# Substitutions in a minibinder against ribonuclease VapC

The target was ribonuclease VapC from Acidobacteriota, possibly a single domain of the protein. The site was mostly helical, mixing hydrophobic residues such as Ile38, Trp70 and Tyr91 with basic ones such as Lys40, Arg80 and Arg87.

Target sequence: MRAAARHAASTRRPRATLNPERRIMAIRVIDTDVWSYIYKSRDEGKLYQPHLFGNILVISFQTQAELIRWALSASWSPRRRQHLELRLGKYVVEYSSYALSLHWAEVMESARRNGRPIVAADAWIAATALYLGAPLITHNKTDFVGVDGLAVISEA

Starting binder, with 67 residues in three helices: SAIKLHGKAFNKFLKKKGLDDKKLSKKEFMEVFIEFLDEFEKYLEKKGIDPDDFYDEFDKEIDELFF

A model of the two together, with the target as the first chain:
Amino acid sequence: MRAAARHAASTRRPRATLNPERRIMAIRVIDTDVWSYIYKSRDEGKLYQPHLFGNILVISFQTQAELIRWALSASWSPRRRQHLELRLGKYVVEYSSYALSLHWAEVMESARRNGRPIVAADAWIAATALYLGAPLITHNKTDFVGVDGLAVISEA
Amino acid sequence: SAIKLHGKAFNKFLKKKGLDDKKLSKKEFMEVFIEFLDEFEKYLEKKGIDPDDFYDEFDKEIDELFF
């Protein structure tokens, strides 16, 4: 029995139906604010559609925790809680690890040295983007200006 | 569409509250949005629309637009 044989059944290329150009999927890390604009149907959220559509969308475990805490603080019904869980399931969640913690520490020190301190919650989000080598999509780019090496996409 | 109805309703709610041009803290915005969600559910029910059916369509539209 070979693991390669099982992967052969699952390696069908994505359908490129009706599109003559092959789309290369990219990773995008989504800050909590952009997530909120999308699901609150804000016009600001629409500006992000070209950066998001067709890509692999990642949120930090920090963003996941913030959204769960929001639901708890607002005493959401079981129905609203279920909807949140389904929505979160559309994203890849990056959980903590030693490697991510190292990036977090580097972010915090970089921001401090640059005179633009960053709050710990935002540092986890920045660390996720740096760890994955992916741009961070945020509507509050000034929160991240002290972070060396961070690529930021913002429509603010 | 469900996204458009939801968004227009929220903007109208903000205008009714005098908040459409205010800078709100994260906490304040959360409280306002929760109040809106409660009122919007009542609106849907008054129109004979099951809120679960509405939000199933809403999430489908979000998936098509962003995913």

Each step modified the best design so far, called the parent sequence, and was compared with it. Every structure and every effect on binding, in either direction, was computed rather than measured.

## 1. Phe33 to Ile

Checked in silico, Phe33 to Ile in helix 2 looked like a downgrade. Ile still lay against target Lys40 and Trp70, but binder His6 lost its hydrogen bond to target Ser41. The smaller, branched side chain may have filled the space less well.

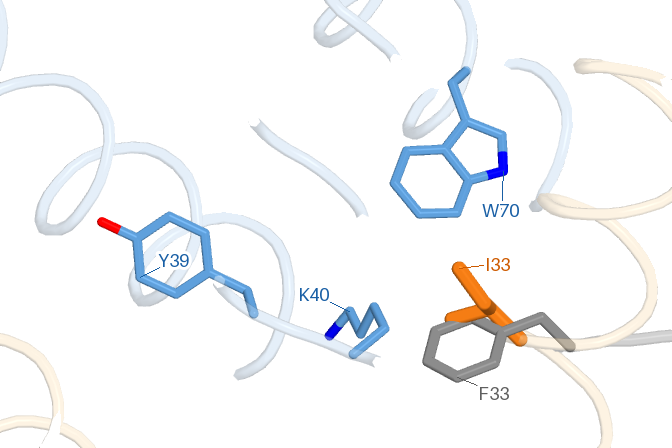
Phe33 to Ile near target Tyr39, Lys40 and Trp70, with the old side chain gray, the new one orange and target residues blue. Dashes in these pictures mark polar contacts in a single prediction; the description keeps to bonds found in a majority of the models.

## 2. Phe66 to Ile

On this prediction, Phe66 to Ile in helix 3 would make binding weaker. Ile kept target Ile38 and Leu52 but lost Gly45 and Gln49. The binder shifted, gaining some contacts and shedding others, which suggested that the ring's reach helped position it.

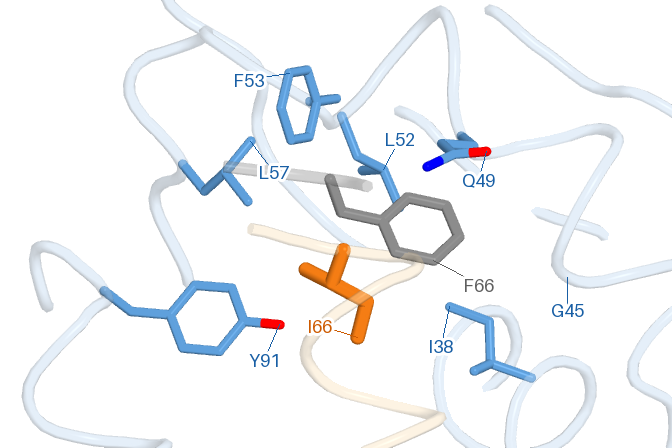
Phe66 to Ile near target Ile38, Gly45, Gln49 and Leu52.

## 3. Phe67 to Tyr

For the Phe67 to Tyr variant, predicted binding deteriorated sharply. This C-terminal Phe had nestled against target Leu57, Lys90 and Tyr91, whereas the variant could not be placed reliably. The largely nonpolar patch may have accommodated a hydroxyl poorly.

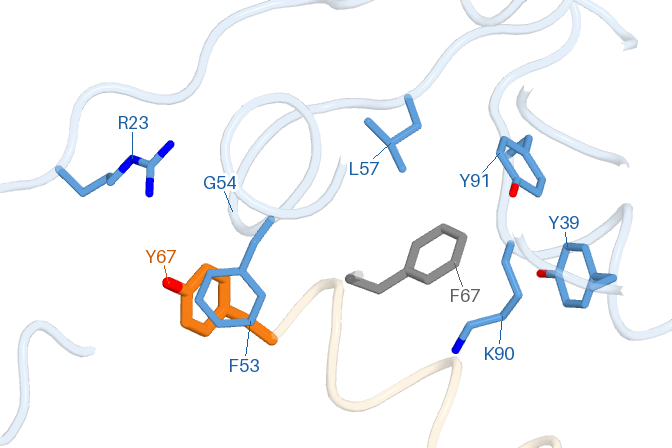
Phe67 to Tyr, overlaid on the parent's pose, near target Leu57, Lys90 and Tyr91.

## 4. Phe33 to Gln

Phe33 to Gln came out as a computed downgrade. Where the ring had touched target Lys40 and Trp70, the polar amide left the binding mode uncertain. Together with Ile, this suggested a preference for a broad hydrophobic face.

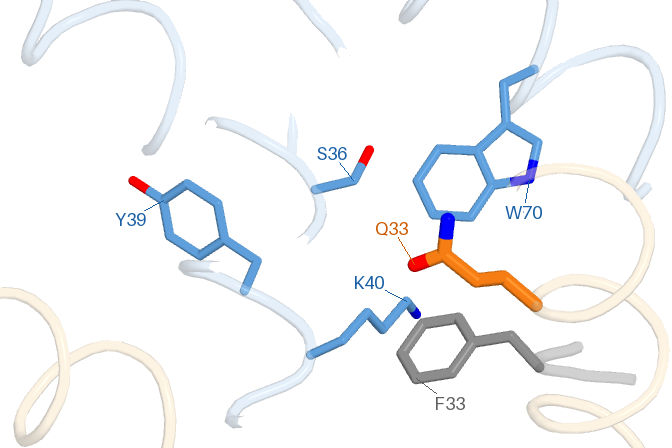
Phe33 to Gln near target Tyr39, Lys40 and Trp70.

## 5. Phe29 to Val, Asp38 to Glu and Phe67 to Trp

Combining Phe29 to Val, Asp38 to Glu and Phe67 to Trp was predicted to make binding much weaker. The substitutions altered helix 2's packing on target Lys40, its salt bridge to Arg80, and the terminal ring beside target Leu57. No dependable complex emerged, and no single substitution could be blamed.

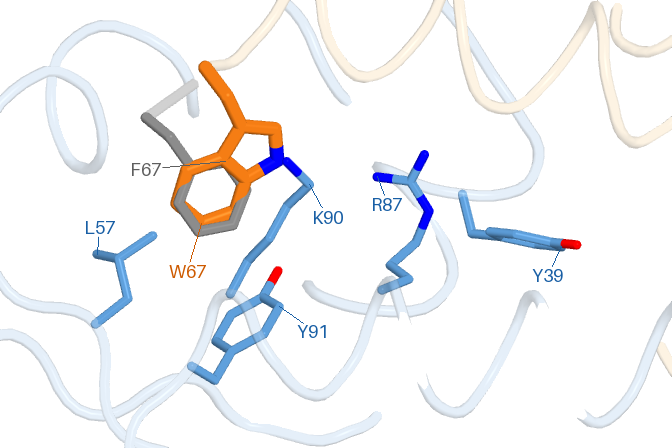
Phe67 to Trp near target Leu57, Lys90 and Tyr91.

## 6. Met30 to Ile

With Met30 to Ile in helix 2, modelled binding deteriorated. Met had rested on target Trp70, but the variant's placement was unclear. Branching close to the backbone may have hindered the approach to that indole ring.

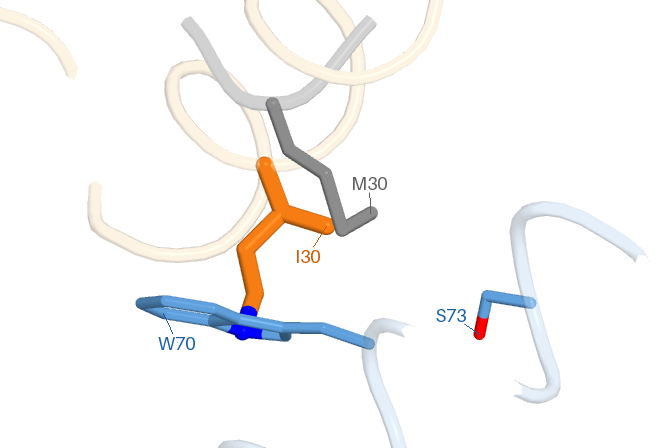
Met30 to Ile near target Trp70 and Ser73.

## 7. Ile3 to Phe

In silico, Ile3 to Phe in helix 1 looked like a major downgrade. Ile had only grazed target Ser41, yet the variant had no trustworthy pose. So faint a contact did not explain the loss.

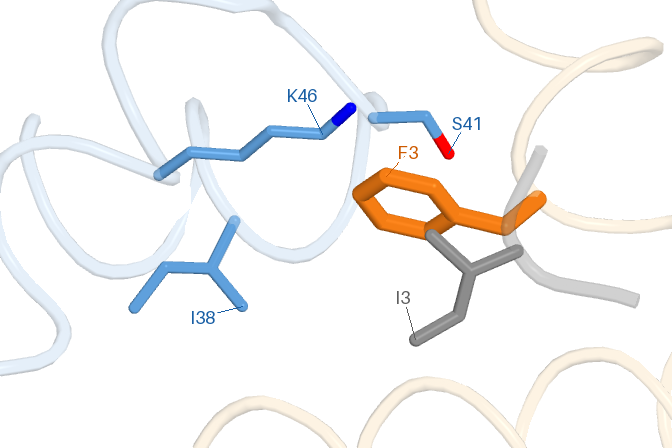
Ile3 to Phe near target Ile38, Ser41 and Lys46.

## 8. Phe66 to Tyr

Phe66 to Tyr would, by this prediction, make binding stronger. Tyr kept the packing on target Ile38, Gly45, Gln49 and Leu52, reached Lys46, and hydrogen-bonded to the backbone of Gly45 and Lys46. The hydroxyl apparently added polar anchoring without sacrificing the ring's fit. Binder Asp59 also gained a hydrogen bond to target His83, and Tyr66 entered the parent sequence.

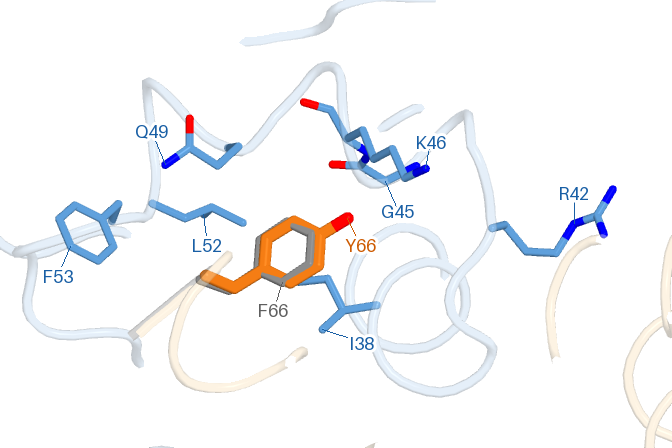
Phe66 to Tyr near target Ile38, Gly45, Lys46, Gln49 and Leu52.

## 9. Phe67 to Gln

For Phe67 to Gln, expected binding fell steeply. With the ring gone from target Leu57, Lys90 and Tyr91, the binder found no convincing position. An amide was probably a poor replacement for that hydrophobic packing.

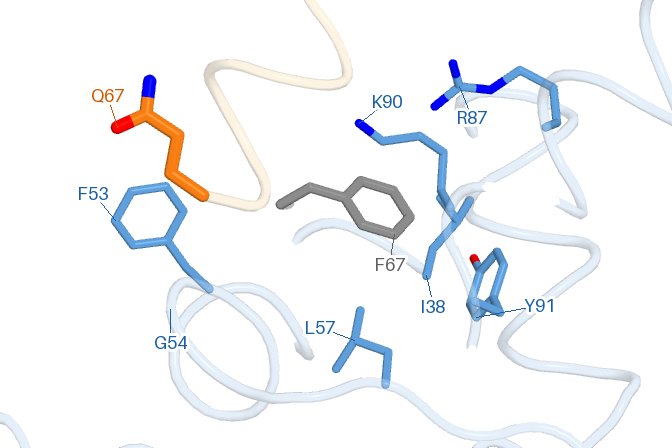
Phe67 to Gln, overlaid on the parent's pose, near target Leu57, Lys90 and Tyr91.

## 10. Asp59 to His

Modelling marked Asp59 to His in helix 3 as a downgrade. His still touched target Arg87 but lacked Asp's salt bridge to it and hydrogen bond to target His83. The negative charge probably mattered beside this basic helix.

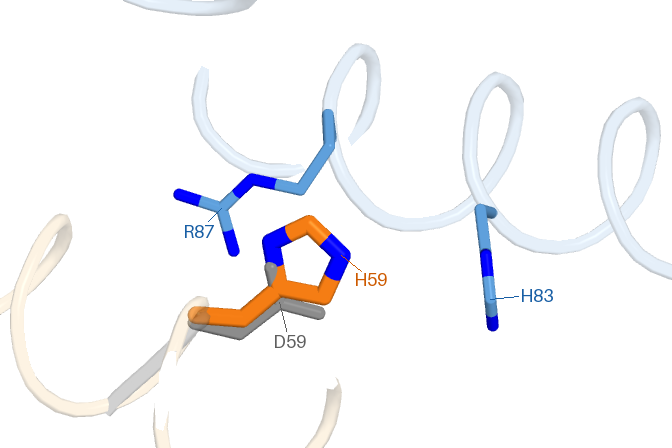
Asp59 to His near target His83 and Arg87.

## 11. Phe67 to Val

Phe67 to Val was expected to make binding far weaker, and the complex was again ill-defined. Though nonpolar, Val was perhaps too short to span target Leu57, Lys90 and Tyr91. In these backgrounds, Phe's shape seemed to matter as well as its hydrophobicity.

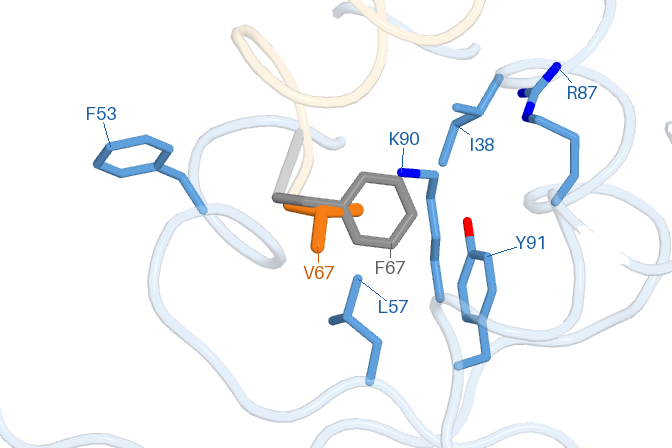
Phe67 to Val near target Leu57, Lys90 and Tyr91.

## 12. Leu14 to Asp

For the Leu14 to Asp variant in helix 1, predicted binding declined. Asp turned a marginal contact with target Arg42 into a salt bridge, and other binder residues gained contacts with target Lys40. However, the hydrogen bonds from binder His6 and Asn11 to target Ser41 and Arg42 disappeared, possibly outweighing those gains.

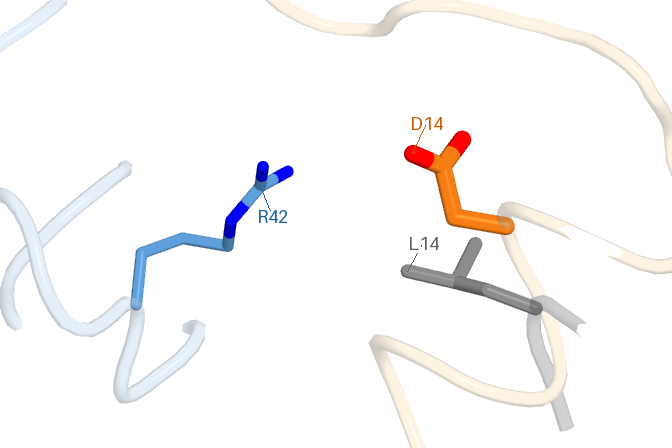
Leu14 to Asp near target Arg42.

## 13. Phe58 to Thr

Computationally, Phe58 to Thr in helix 3 looked like a downgrade. Phe had leaned on target Ser41, while Thr made no persistent target contact, and binder His6 lost its hydrogen bond to Ser41. A small polar side chain may have left this region undersupported.

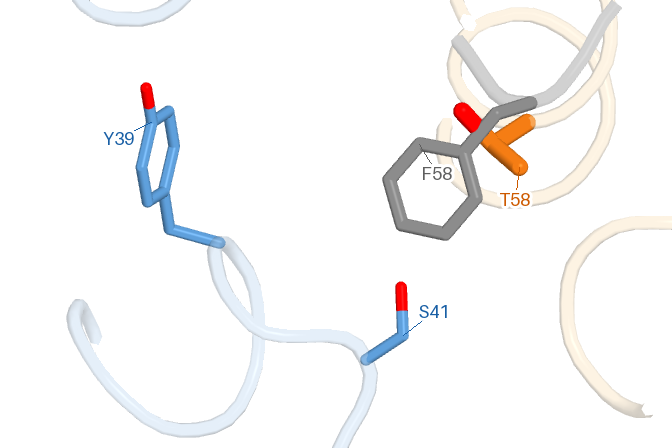
Phe58 to Thr near target Tyr39 and Ser41.

## 14. Asp59 to Leu

On this prediction, Asp59 to Leu would weaken binding greatly. Leu packed against target Tyr39 and Arg87 but forfeited the Arg87 salt bridge and His83 hydrogen bond. New salt bridges from binder Lys26 did not compensate. As with His, losing the carboxylate was the likely cost.

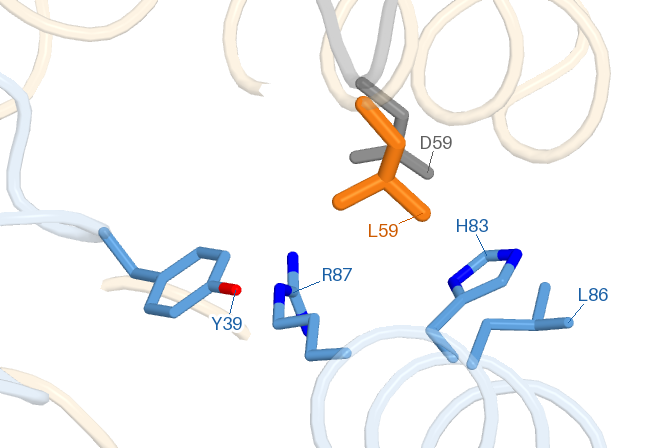
Asp59 to Leu near target Tyr39, His83 and Arg87.

## 15. Ile34 to Ser

With Ile34 to Ser in helix 2, computed binding improved. Ile had packed against target Trp76, and Ser hydrogen-bonded to it instead. A small hydroxyl evidently suited this spot, as tryptophan offers a polar NH besides its nonpolar face. Ser34 was carried forward.

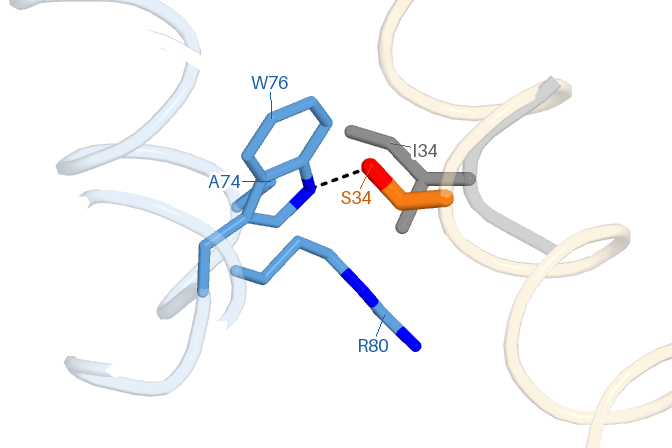
Ile34 to Ser near target Ala74, Trp76 and Arg80.

## 16. Phe67 to Gln

Checked in silico on the updated parent sequence, Phe67 to Gln looked like a severe downgrade. Packing on target Leu57, Lys90 and Tyr91 gave way to a main-chain hydrogen bond with Gly54, apparently a poor trade here. Binder Asp59 also lost its packing on target His83 and Arg87.

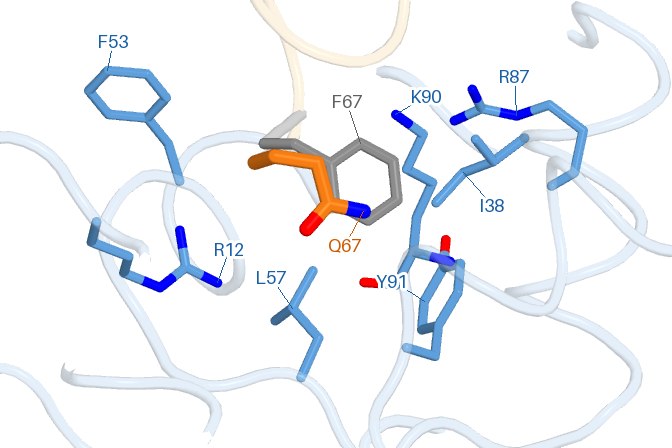
Phe67 to Gln near target Phe53, Leu57, Lys90 and Tyr91.

## 17. Phe29 to Glu

Phe29 to Glu in helix 2 was predicted to make binding stronger. Packing against target Lys40 became a salt bridge, suggesting that this position did better by matching the lysine's charge. The gain came despite losing the hydrogen bond from binder His6 to target Ser41. Glu29 joined the parent sequence.

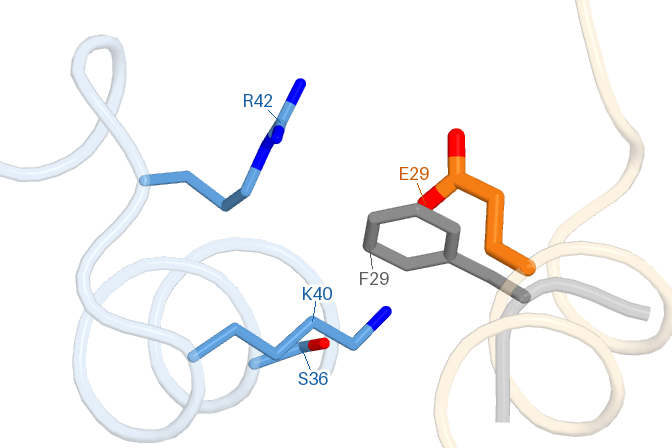
Phe29 to Glu near target Ser36, Lys40 and Arg42.

## 18. Met30 to Phe, Phe58 to Leu and Phe67 to Gln

For the variant combining Met30 to Phe, Phe58 to Leu and Phe67 to Gln, modelled binding improved, and all three were kept. Phe30 gave up Met's backbone hydrogen bond to target Trp70 but spread across Trp70, Ala71 and Trp76. Leu58 only brushed target Ser41, although binder His6 regained its hydrogen bond there. Gln67 again exchanged ring packing for a main-chain bond to target Gly54.

Since Gln67 alone had fared badly in earlier parents, the wider packing of Phe30 may have offset it, but no variant isolated the source of the gain.

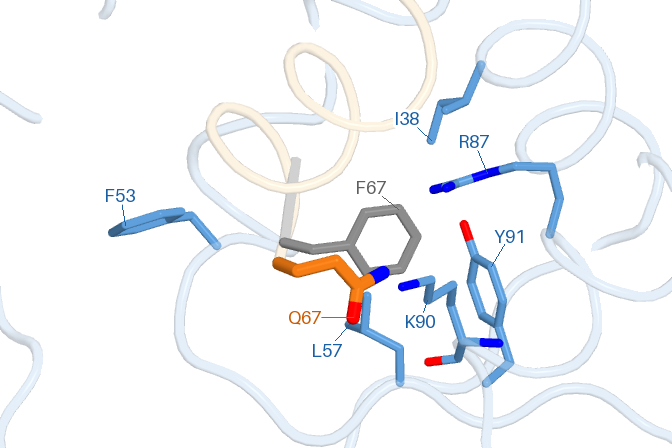
Phe67 to Gln near target Phe53, Leu57, Lys90 and Tyr91.

## What the predictions favored

The design from step 18 was the best overall, with a confidently modelled interface and predicted binding far better than at the start.

Final binder: SAIKLHGKAFNKFLKKKGLDDKKLSKKEEFEVFSEFLDEFEKYLEKKGIDPDDFYDELDKEIDELYQ

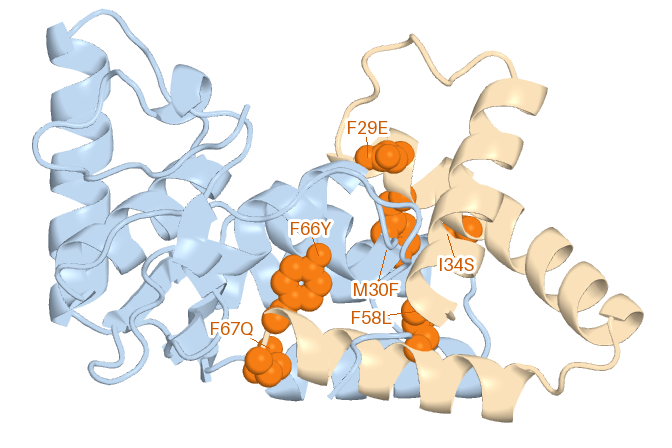
The final complex, with the target pale blue, the binder pale orange and side chains that differ from the start as orange spheres.

The predictions favored acidic binder residues facing the target's basic ones: Glu29 at Lys40 and Arg42, and Asp59 at Arg87 and His83. Binder Asp38, Glu41, Asp52 and Asp63 extended this pattern across target Arg79, Arg80 and Lys90, though none was varied alone.

Aromatic residues carried much of the packing: binder Phe33 against target Tyr39 and Lys40, Tyr66 between target Ile38 and Gln49, and, with less direct evidence, Phe30 against target Trp70 and Trp76. Hydroxyls were favored where they found partners, with binder Tyr66 reaching the target backbone and Ser34 reaching target Trp76.

The predictions argued against removing the charge at binder position 59, shrinking the rings at 33 or 66, and introducing Phe3, Asp14, Ile30 or Thr58. At position 67, Phe outperformed every replacement tried alone, and Gln succeeded only in a design that also carried Glu29, Phe30 and Leu58.